User: The target is an archaeal Roadblock/LAMTOR2 domain-containing protein, possibly just one domain of it: MQNTLDALRLIPHVRSVTVLSEGAQQNGIEYNEIQQLLANKKKISLIGKNGCAIFFSNKSSILVIQSEPHVNLGAIDLVLNSIE

The starting binder is a nanobody: QVQLVESGGGLVQAGGSLRLSCAASGRISGIFLTGWFRQAPGKEREFVAAIYRFVDVTYYADSVKGRFTISRDNAKNTVYLQMNSLKPEDTAVYYCAATREYSEDVSPPENYQYWGQGTQVTVSS

Predicted complex (target, then binder):
Amino acid sequence: MQNTLDALRLIPHVRSVTVLSEGAQQNGIEYNEIQQLLANKKKISLIGKNGCAIFFSNKSSILVIQSEPHVNLGAIDLVLNSIE
Amino acid sequence: QVQLVESGGGLVQAGGSLRLSCAASGRISGIFLTGWFRQAPGKEREFVAAIYRFVDVTYYADSVKGRFTISRDNAKNTVYLQMNSLKPEDTAVYYCAATREYSEDVSPPENYQYWGQGTQVTVSS
Repeated sequence: MQNTLDALRLIPHVRSVTVLSEGAQQNGIEYNEIQQLLANKKKISLIGKNGCAIFFSNKSSILVIQSEPHVNLGAIDLVLNSIE
Repeated sequence: QVQLVESGGGLVQAGGSLRLSCAASGRISGIFLTGWFRQAPGKEREFVAAIYRFVDVTYYADSVKGRFTISRDNAKNTVYLQMNSLKPEDTAVYYCAATREYSEDVSPPENYQYWGQGTQVTVSS
């Protein structure tokens, strides 16, 4: 997990990588709210002109990746696909 | 049960500015997307801008890009629309809308579950 987080943070144009654990709250974001948004999906990508965000379900945690609009989404996906 | 209340509308000269607010109250847990729409007399309700609650991702209609800025204050459960360089064509009733449901397209009004009553913006030449 930590190696994966470090890899994501090193991808050019990634602004932040946050981990939400069950019961945790950060910046007013509760794990349960994001879990409901994800429903049964492994990943949701929000792609806007000012930036991108990815929510990725990993067992009992959710990764929240925020980036500039020009990020290499394929590079992010490659790192996410390495998570077991 | 969610209540959205818009405020900040009014009459302004062309080239002027206004800031709209959308305050959310009630059972707001799970609301993740808030948008602004507008409707001029005789026209369909059109998308203006949208912002996610949890991340810094925003969307703008081409007609307002560079002039309008959407922002949020999660502590106050409020979303703002800063409208600069206003034109007579911006005259409309502005509606705040919000949803708990994910969709790929943020522009269709039918993708939003909750709606405010609207606030009038009038831009005089």

Where do they meet?

Advisor: The binder's CDR2 lies against target strands carrying Leu46, Ala53 and Phe55, and the loop holding Asn50. CDR1 reaches a helix bearing Glu33 and Leu37, and CDR3 touches target Ile44. Numbering is sequential along each chain, with no antibody scheme. Every structure and effect here comes from comparing computer predictions, not from measurement.

User: The first step is Gly30→Val + Thr58→Trp. Both old residues hydrogen-bond to the target, Gly30 to Glu33 and Thr58 to Asn50. How does this variant fare?

Advisor: It is predicted to fare better and becomes the running best. Trp58 keeps the backbone bond to Asn50 and rests against that residue, while Val30 makes no lasting contact. The broad ring may help, but neither swap is tested alone.

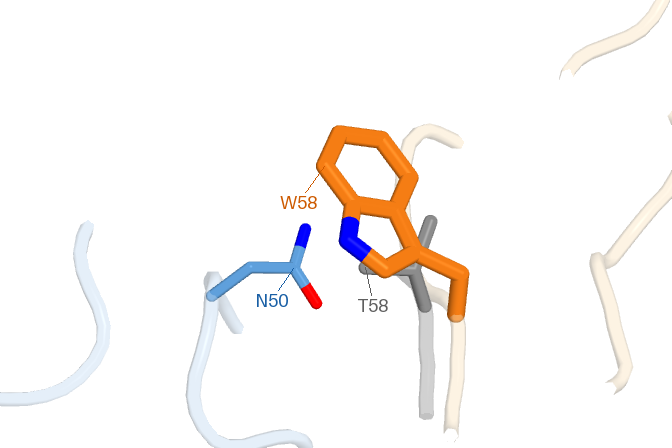
Thr58→Trp beside target Asn50, with the old side chain gray, the new one orange and the target blue. Throughout, dashed lines are the polar contacts of just the one model drawn; only those that persist from model to model count as bonds in the text.

User: Val57 touches target Cys52, and Tyr102 touches target Leu37, Ile44 and Leu46. Tell me if Val57→Leu + Tyr102→His compromises binding.

Advisor: No, predicted binding is intact, and the running best stands. Leu57 adds target Leu46, Gly51 and Ala53, while the smaller His102 keeps only Ile44. Gain and loss may cancel.

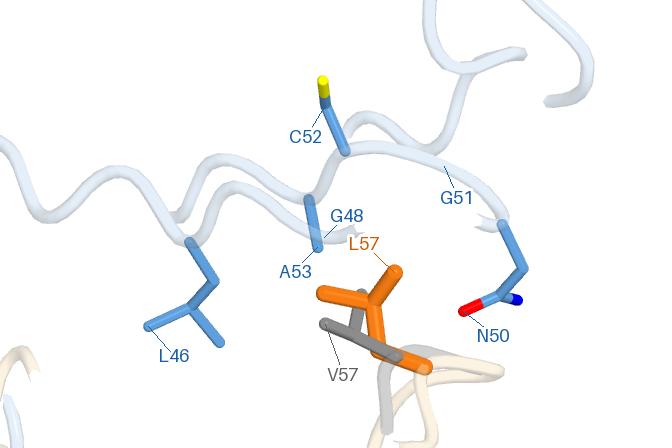
Val57→Leu near target Leu46, Gly51, Cys52 and Ala53.

User: Asp56 bonds through its backbone to target Asn50 and Gln66. Is binding diminished with Asp56→Glu + Val57→Leu?

Advisor: No, it is computed to be undiminished, so neither swap is kept. Glu56 preserves both bonds, which need no particular side-chain atoms. Leu57 again reaches further, without evident benefit.

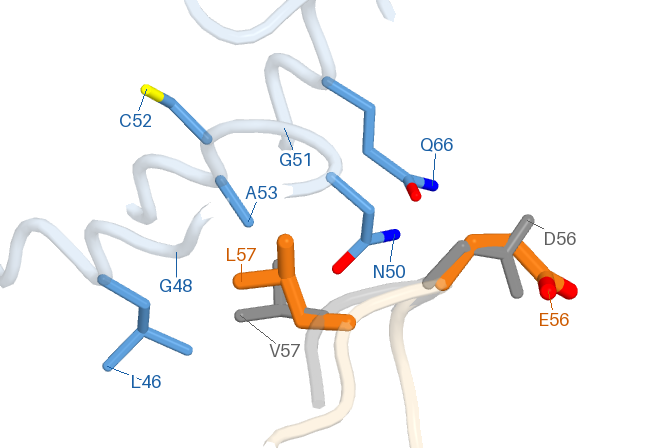
Asp56→Glu + Val57→Leu near target Leu46, Asn50 and Gln66.

User: Phe32 in CDR1 sits against target Leu37, Leu46 and Phe55, and Glu101 in CDR3 grazes Leu37. Does Phe32→Tyr + Glu101→Gln make the association less stable?

Advisor: Yes, the modelled association is less stable. Tyr32 retains only Leu37, and Gln101 has no consistent partner. A hydroxyl may suit this greasy patch poorly.

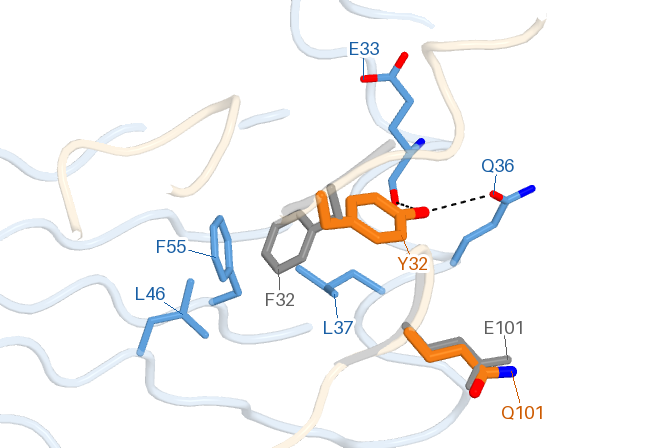
Phe32→Tyr + Glu101→Gln near target Leu37, Leu46 and Phe55.

User: Phe54 meets the target helix at Glu30, Glu33 and Ile34. How does Phe54→Ile + Tyr102→His compare with the running best?

Advisor: It fares better in the prediction, and both swaps carry forward. Ile54 leaves the glutamates and nestles among target Ile29, Ile34 and Phe55, while His102 holds only Ile44. Hydrophobic neighbours plausibly suit the branched side chain, though the credit can't be separated.

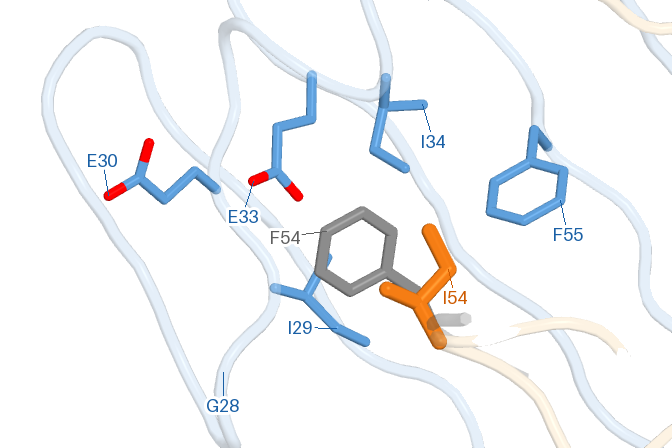
Phe54→Ile among target Ile29, Glu30, Glu33, Ile34 and Phe55.

User: Val55 lies on target Ala53, Phe55 and Gln66, next to the backbone bonds of Asp56. Tell me if Val55→Phe + Asp56→Ala compromises binding.

Advisor: Yes, predicted binding is severely compromised, with no reliable placement of the binder. The ring may be too large for valine's niche.

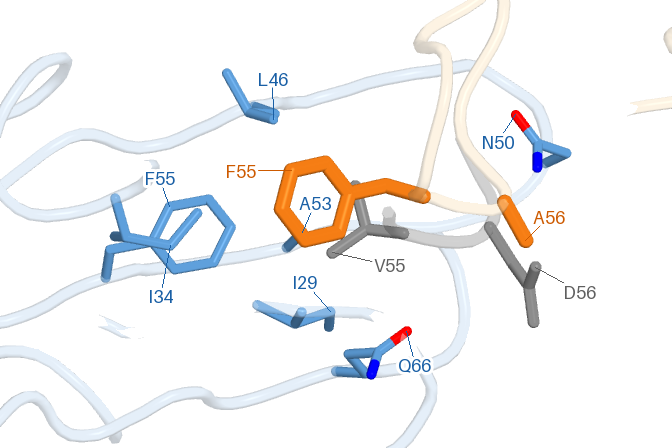
Val55→Phe + Asp56→Ala near target Ala53, Phe55 and Gln66.

User: Tyr59 brushes target Leu46, Ile47 and Gly48, and His102 rests on target Ile44. Is binding diminished with Tyr59→Trp + His102→Gln?

Advisor: Yes, it is expected to be greatly diminished. The complex is too uncertain to read, and the light contacts given up don't explain so large a drop.

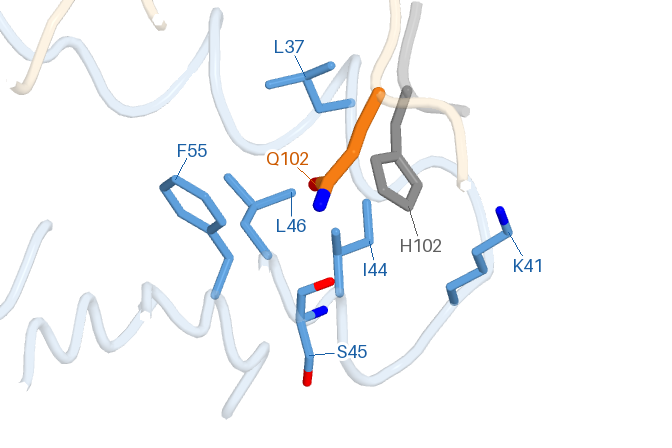
His102→Gln, overlaid on the earlier design's pose, near target Leu37 and Ile44.

User: Trp58 leans on target Asn50, with Tyr59 skimming the adjoining strand. Does Trp58→His + Tyr59→Met destabilize the association?

Advisor: Yes, computed stability falls. His58 keeps the Asn50 contacts and adds a backbone bond to target Lys49, and Met59 meets Gly48. But binder positions 55 and 56 lose target Gln66, and Phe32 loses target Phe55, suggesting that the binder shifts.

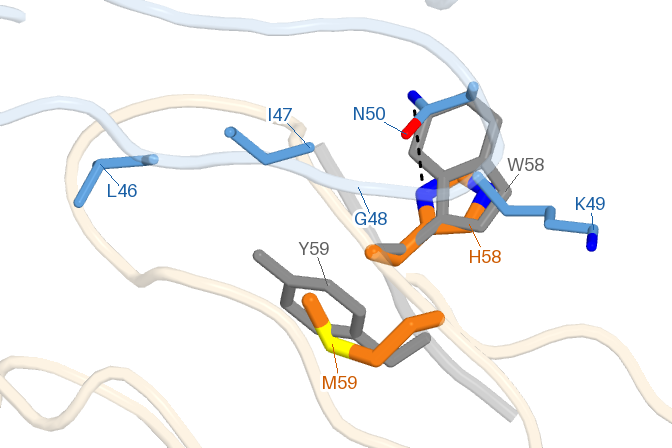
Trp58→His + Tyr59→Met near target Gly48, Lys49 and Asn50.

User: Ser29 in CDR1 only just reaches target Glu33, and Tyr59 still skims the strand. How does Ser29→Gln + Tyr59→Phe fare?

Advisor: Far worse, by prediction. Gln29 remains peripheral and Phe59 settles on target Gly48. Phe32 and Ile54 both lose target Phe55, and Asp56 loses its bond to Gln66. Tyrosine's hydroxyl may help position CDR2.

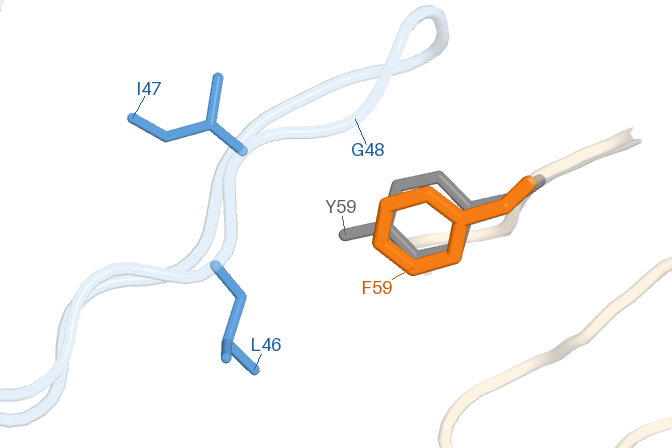
Tyr59→Phe beside target Leu46, Ile47 and Gly48.

User: Ile54 and Val55 both contact target Phe55 and its neighbours. Tell me if Ile54→Pro + Val55→Thr compromises binding.

Advisor: Yes, heavily in the model, which finds no dependable arrangement. Proline restricts the backbone and threonine brings polarity to a hydrophobic spot, so either could be responsible.

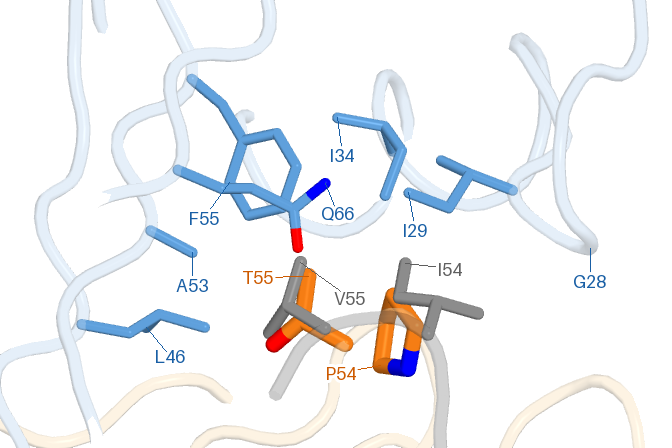
Ile54→Pro + Val55→Thr near target Ile29, Ile34, Ala53 and Phe55.

User: With Val55 on target Ala53 and Asp56 bonded to Asn50 and Gln66, is binding diminished by Val55→Met + Asp56→Thr?

Advisor: Yes, predicted binding drops sharply, and the binder's position is unresolved. Methionine may be too long, or threonine may disturb the turn.

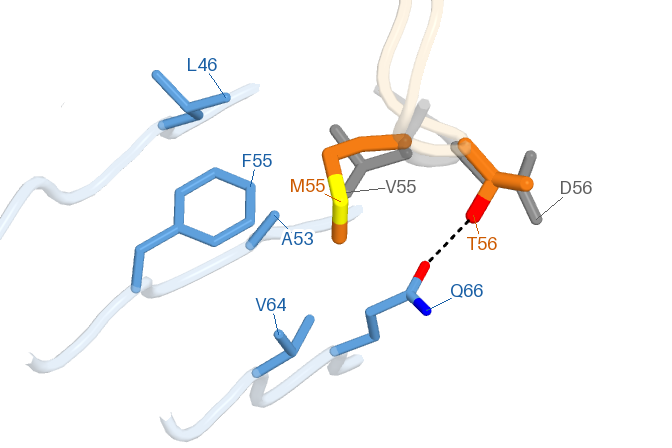
Val55→Met + Asp56→Thr near target Ala53, Phe55 and Gln66.

User: Phe32 covers target Leu37, Leu46 and Phe55, and Asp56 holds its backbone bonds. Does Phe32→Gly + Asp56→Phe make the association less stable?

Advisor: Yes, it is modelled as much less stable, without a trustworthy pose. Glycine presumably leaves the hydrophobic patch bare, and a ring at 56 may crowd the turn.

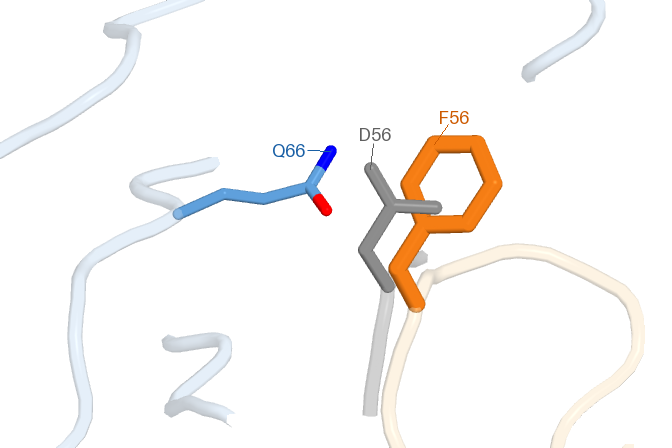
Asp56→Phe beside target Gln66.

User: How does Tyr59→Trp + His102→Phe fare, replacing the light strand contact and the contact with target Ile44?

Advisor: It is predicted to fare far worse, with no clear docking. Trp59 has now accompanied both a polar and a hydrophobic swap at 102, making it the likelier cause.

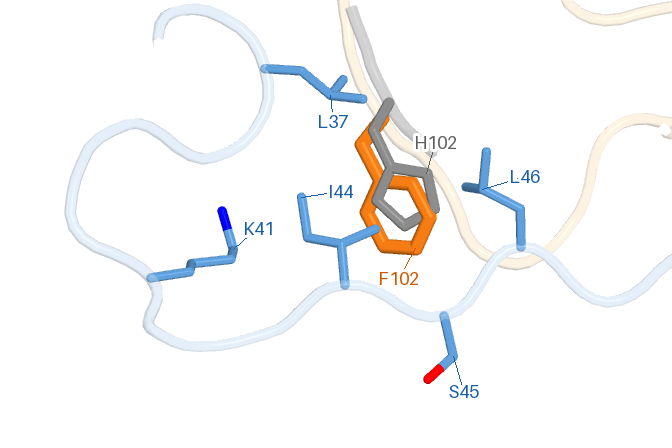
His102→Phe near target Leu37, Ile44 and Leu46.

User: Ser29 and Tyr59 each touch the target only lightly. Tell me if Ser29→Lys + Tyr59→Trp compromises binding.

Advisor: Yes, a large loss is computed, and no convincing complex forms. Lysine might have paired with target Glu33, but Trp59 recurs, perhaps too bulky beside the strand.

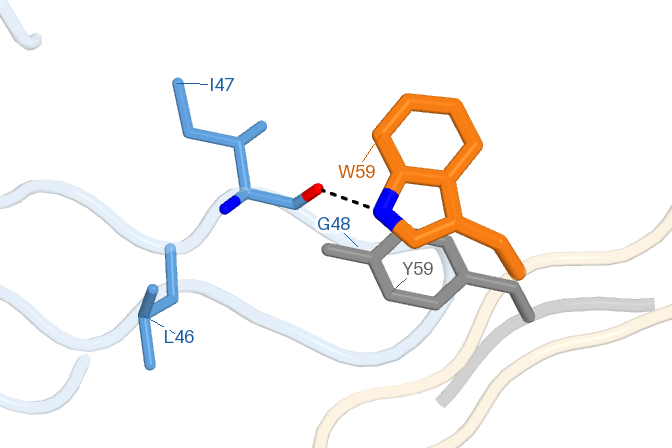
Tyr59→Trp beside target Leu46, Ile47 and Gly48.

User: Val57 touches target Cys52, and Glu101 grazes target Leu37. Is binding diminished with Val57→Leu + Glu101→Lys?

Advisor: No, predicted binding is enhanced, and this becomes the running best. Leu57 spans target Leu46, Asn50 and Gly51, while Lys101 still only grazes Leu37. Reversing that charge might suit the acidic helix, though Lys101 forms no salt bridge. Leu57 appeared in two earlier ties, so the contacts alone don't explain the gain.

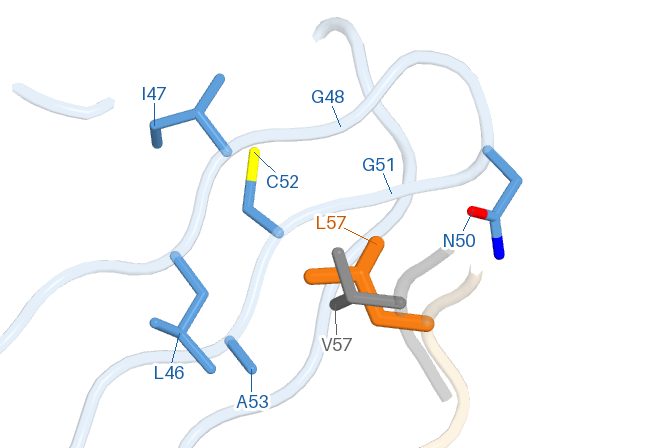
Val57→Leu near target Leu46, Asn50 and Gly51.

User: Phe32 now meets target Ile34, Leu37 and Phe55, and Leu57 lies over Leu46. Does Phe32→Ile + Leu57→Met destabilize the association?

Advisor: Yes, expected stability falls steeply, leaving the pose in doubt. Both replacements are hydrophobic, so shape probably matters too.

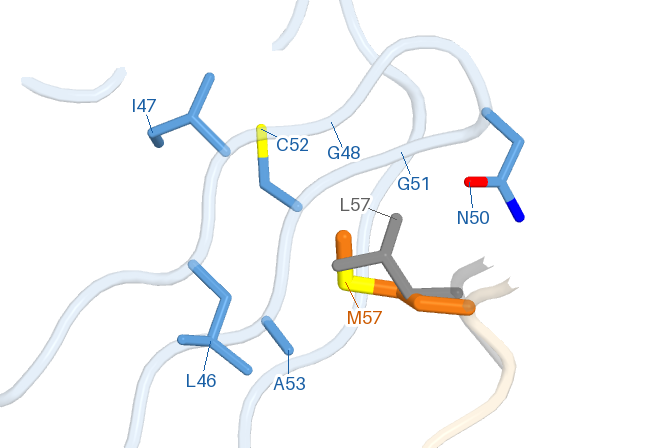
Leu57→Met near target Leu46, Asn50 and Gly51.

User: Tyr52 rests on target Leu46, and Tyr59 now hydrogen-bonds to the backbone of target Ile47. How does Tyr52→Ile + Tyr59→Phe fare?

Advisor: Far worse in the model, with no credible fit. Phenylalanine lacks the hydroxyl for that bond, and isoleucine may cover Leu46 less well.

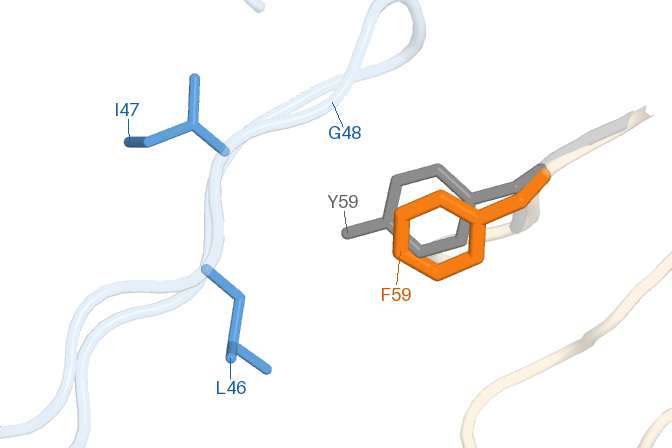
Tyr59→Phe, overlaid on the earlier design's pose, beside target Leu46, Ile47 and Gly48.

User: Val55 still sits on target Ala53, Phe55 and Gln66, and Tyr59 bonds to Ile47. Tell me if Val55→Trp + Tyr59→Met compromises binding.

Advisor: Yes, predicted binding suffers greatly, and no firm pose emerges. Tryptophan probably overfills the niche, and methionine cannot replace the hydroxyl.

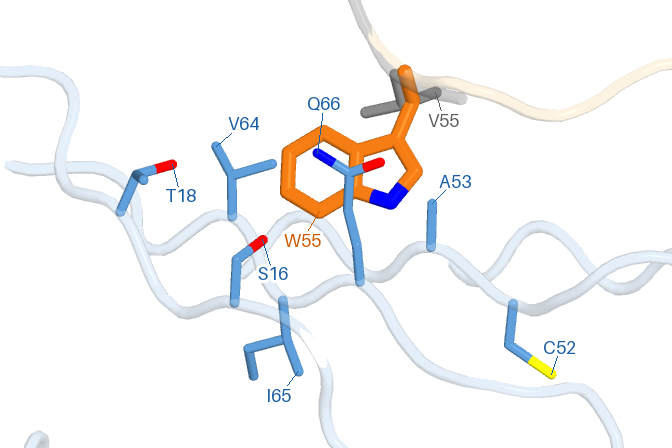
Val55→Trp, overlaid on the earlier design's pose, near target Ala53, Val64 and Gln66.

User: Ser29 brushes target Ile29 and Glu33, and Trp58 leans on target Asn50. Is binding diminished with Ser29→Arg + Trp58→Phe?

Advisor: Yes, it is computed to be much diminished. Arg29 lies against Ile29 and Phe58 keeps the Asn50 contacts, but Tyr59 loses its Ile47 bond and binder Arg100 its salt bridge to Glu33. Those indirect losses may account for the drop.

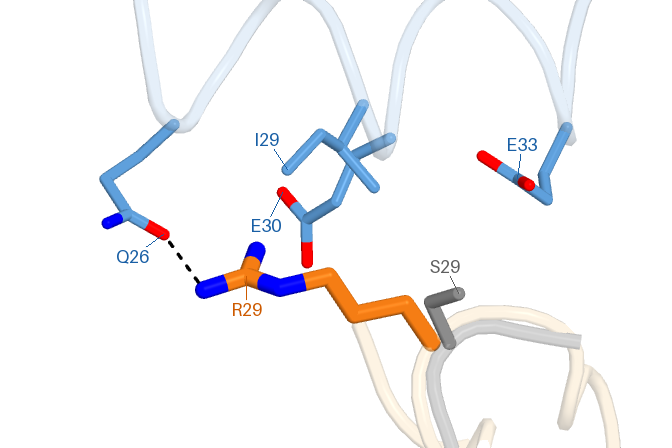
Ser29→Arg near target Ile29, Glu30 and Glu33.

User: Which design is best overall?

Advisor: The one carrying Gly30→Val + Phe54→Ile + Val57→Leu + Thr58→Trp + Glu101→Lys + Tyr102→His. It is predicted to bind far better than the start, with a confidently modelled interface: QVQLVESGGGLVQAGGSLRLSCAASGRISVIFLTGWFRQAPGKEREFVAAIYRIVDLWYYADSVKGRFTISRDNAKNTVYLQMNSLKPEDTAVYYCAATRKHSEDVSPPENYQYWGQGTQVTVSS

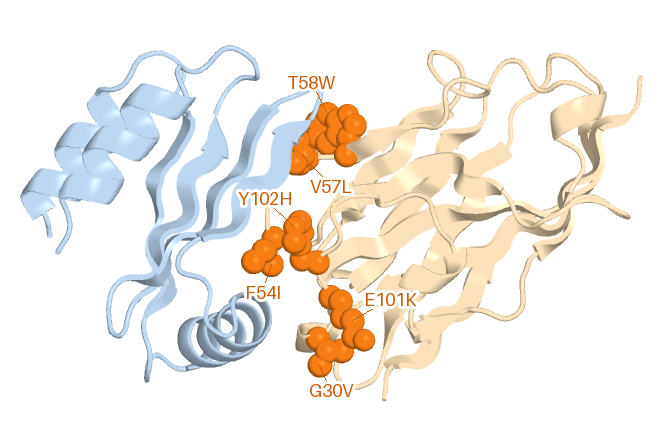
The final complex, target pale blue and binder pale orange, with side chains that differ from the start as orange spheres.

User: What does this target want from a binder?

Advisor: The predictions favor a closely fitted hydrophobic centre: binder Phe32, Ile54 and a compact Val55 around target Phe55, with Tyr52 and Leu57 over target Leu46. Along the edge, they favor backbone bonds from an acidic residue 56 and Trp58 to target Asn50, from 56 to Gln66, and Tyr59's bond to the Ile47 backbone. Binder Arg53 and Arg100 pair with target Glu30 and Glu33, and histidine suffices at 102 against Leu37 and Ile44.

They disfavor bulky or polar residues at 55, long side chains at 29, and replacing Phe32 or Tyr59. Swaps always came in pairs, so these preferences are inferences, firmest where the same position is changed repeatedly.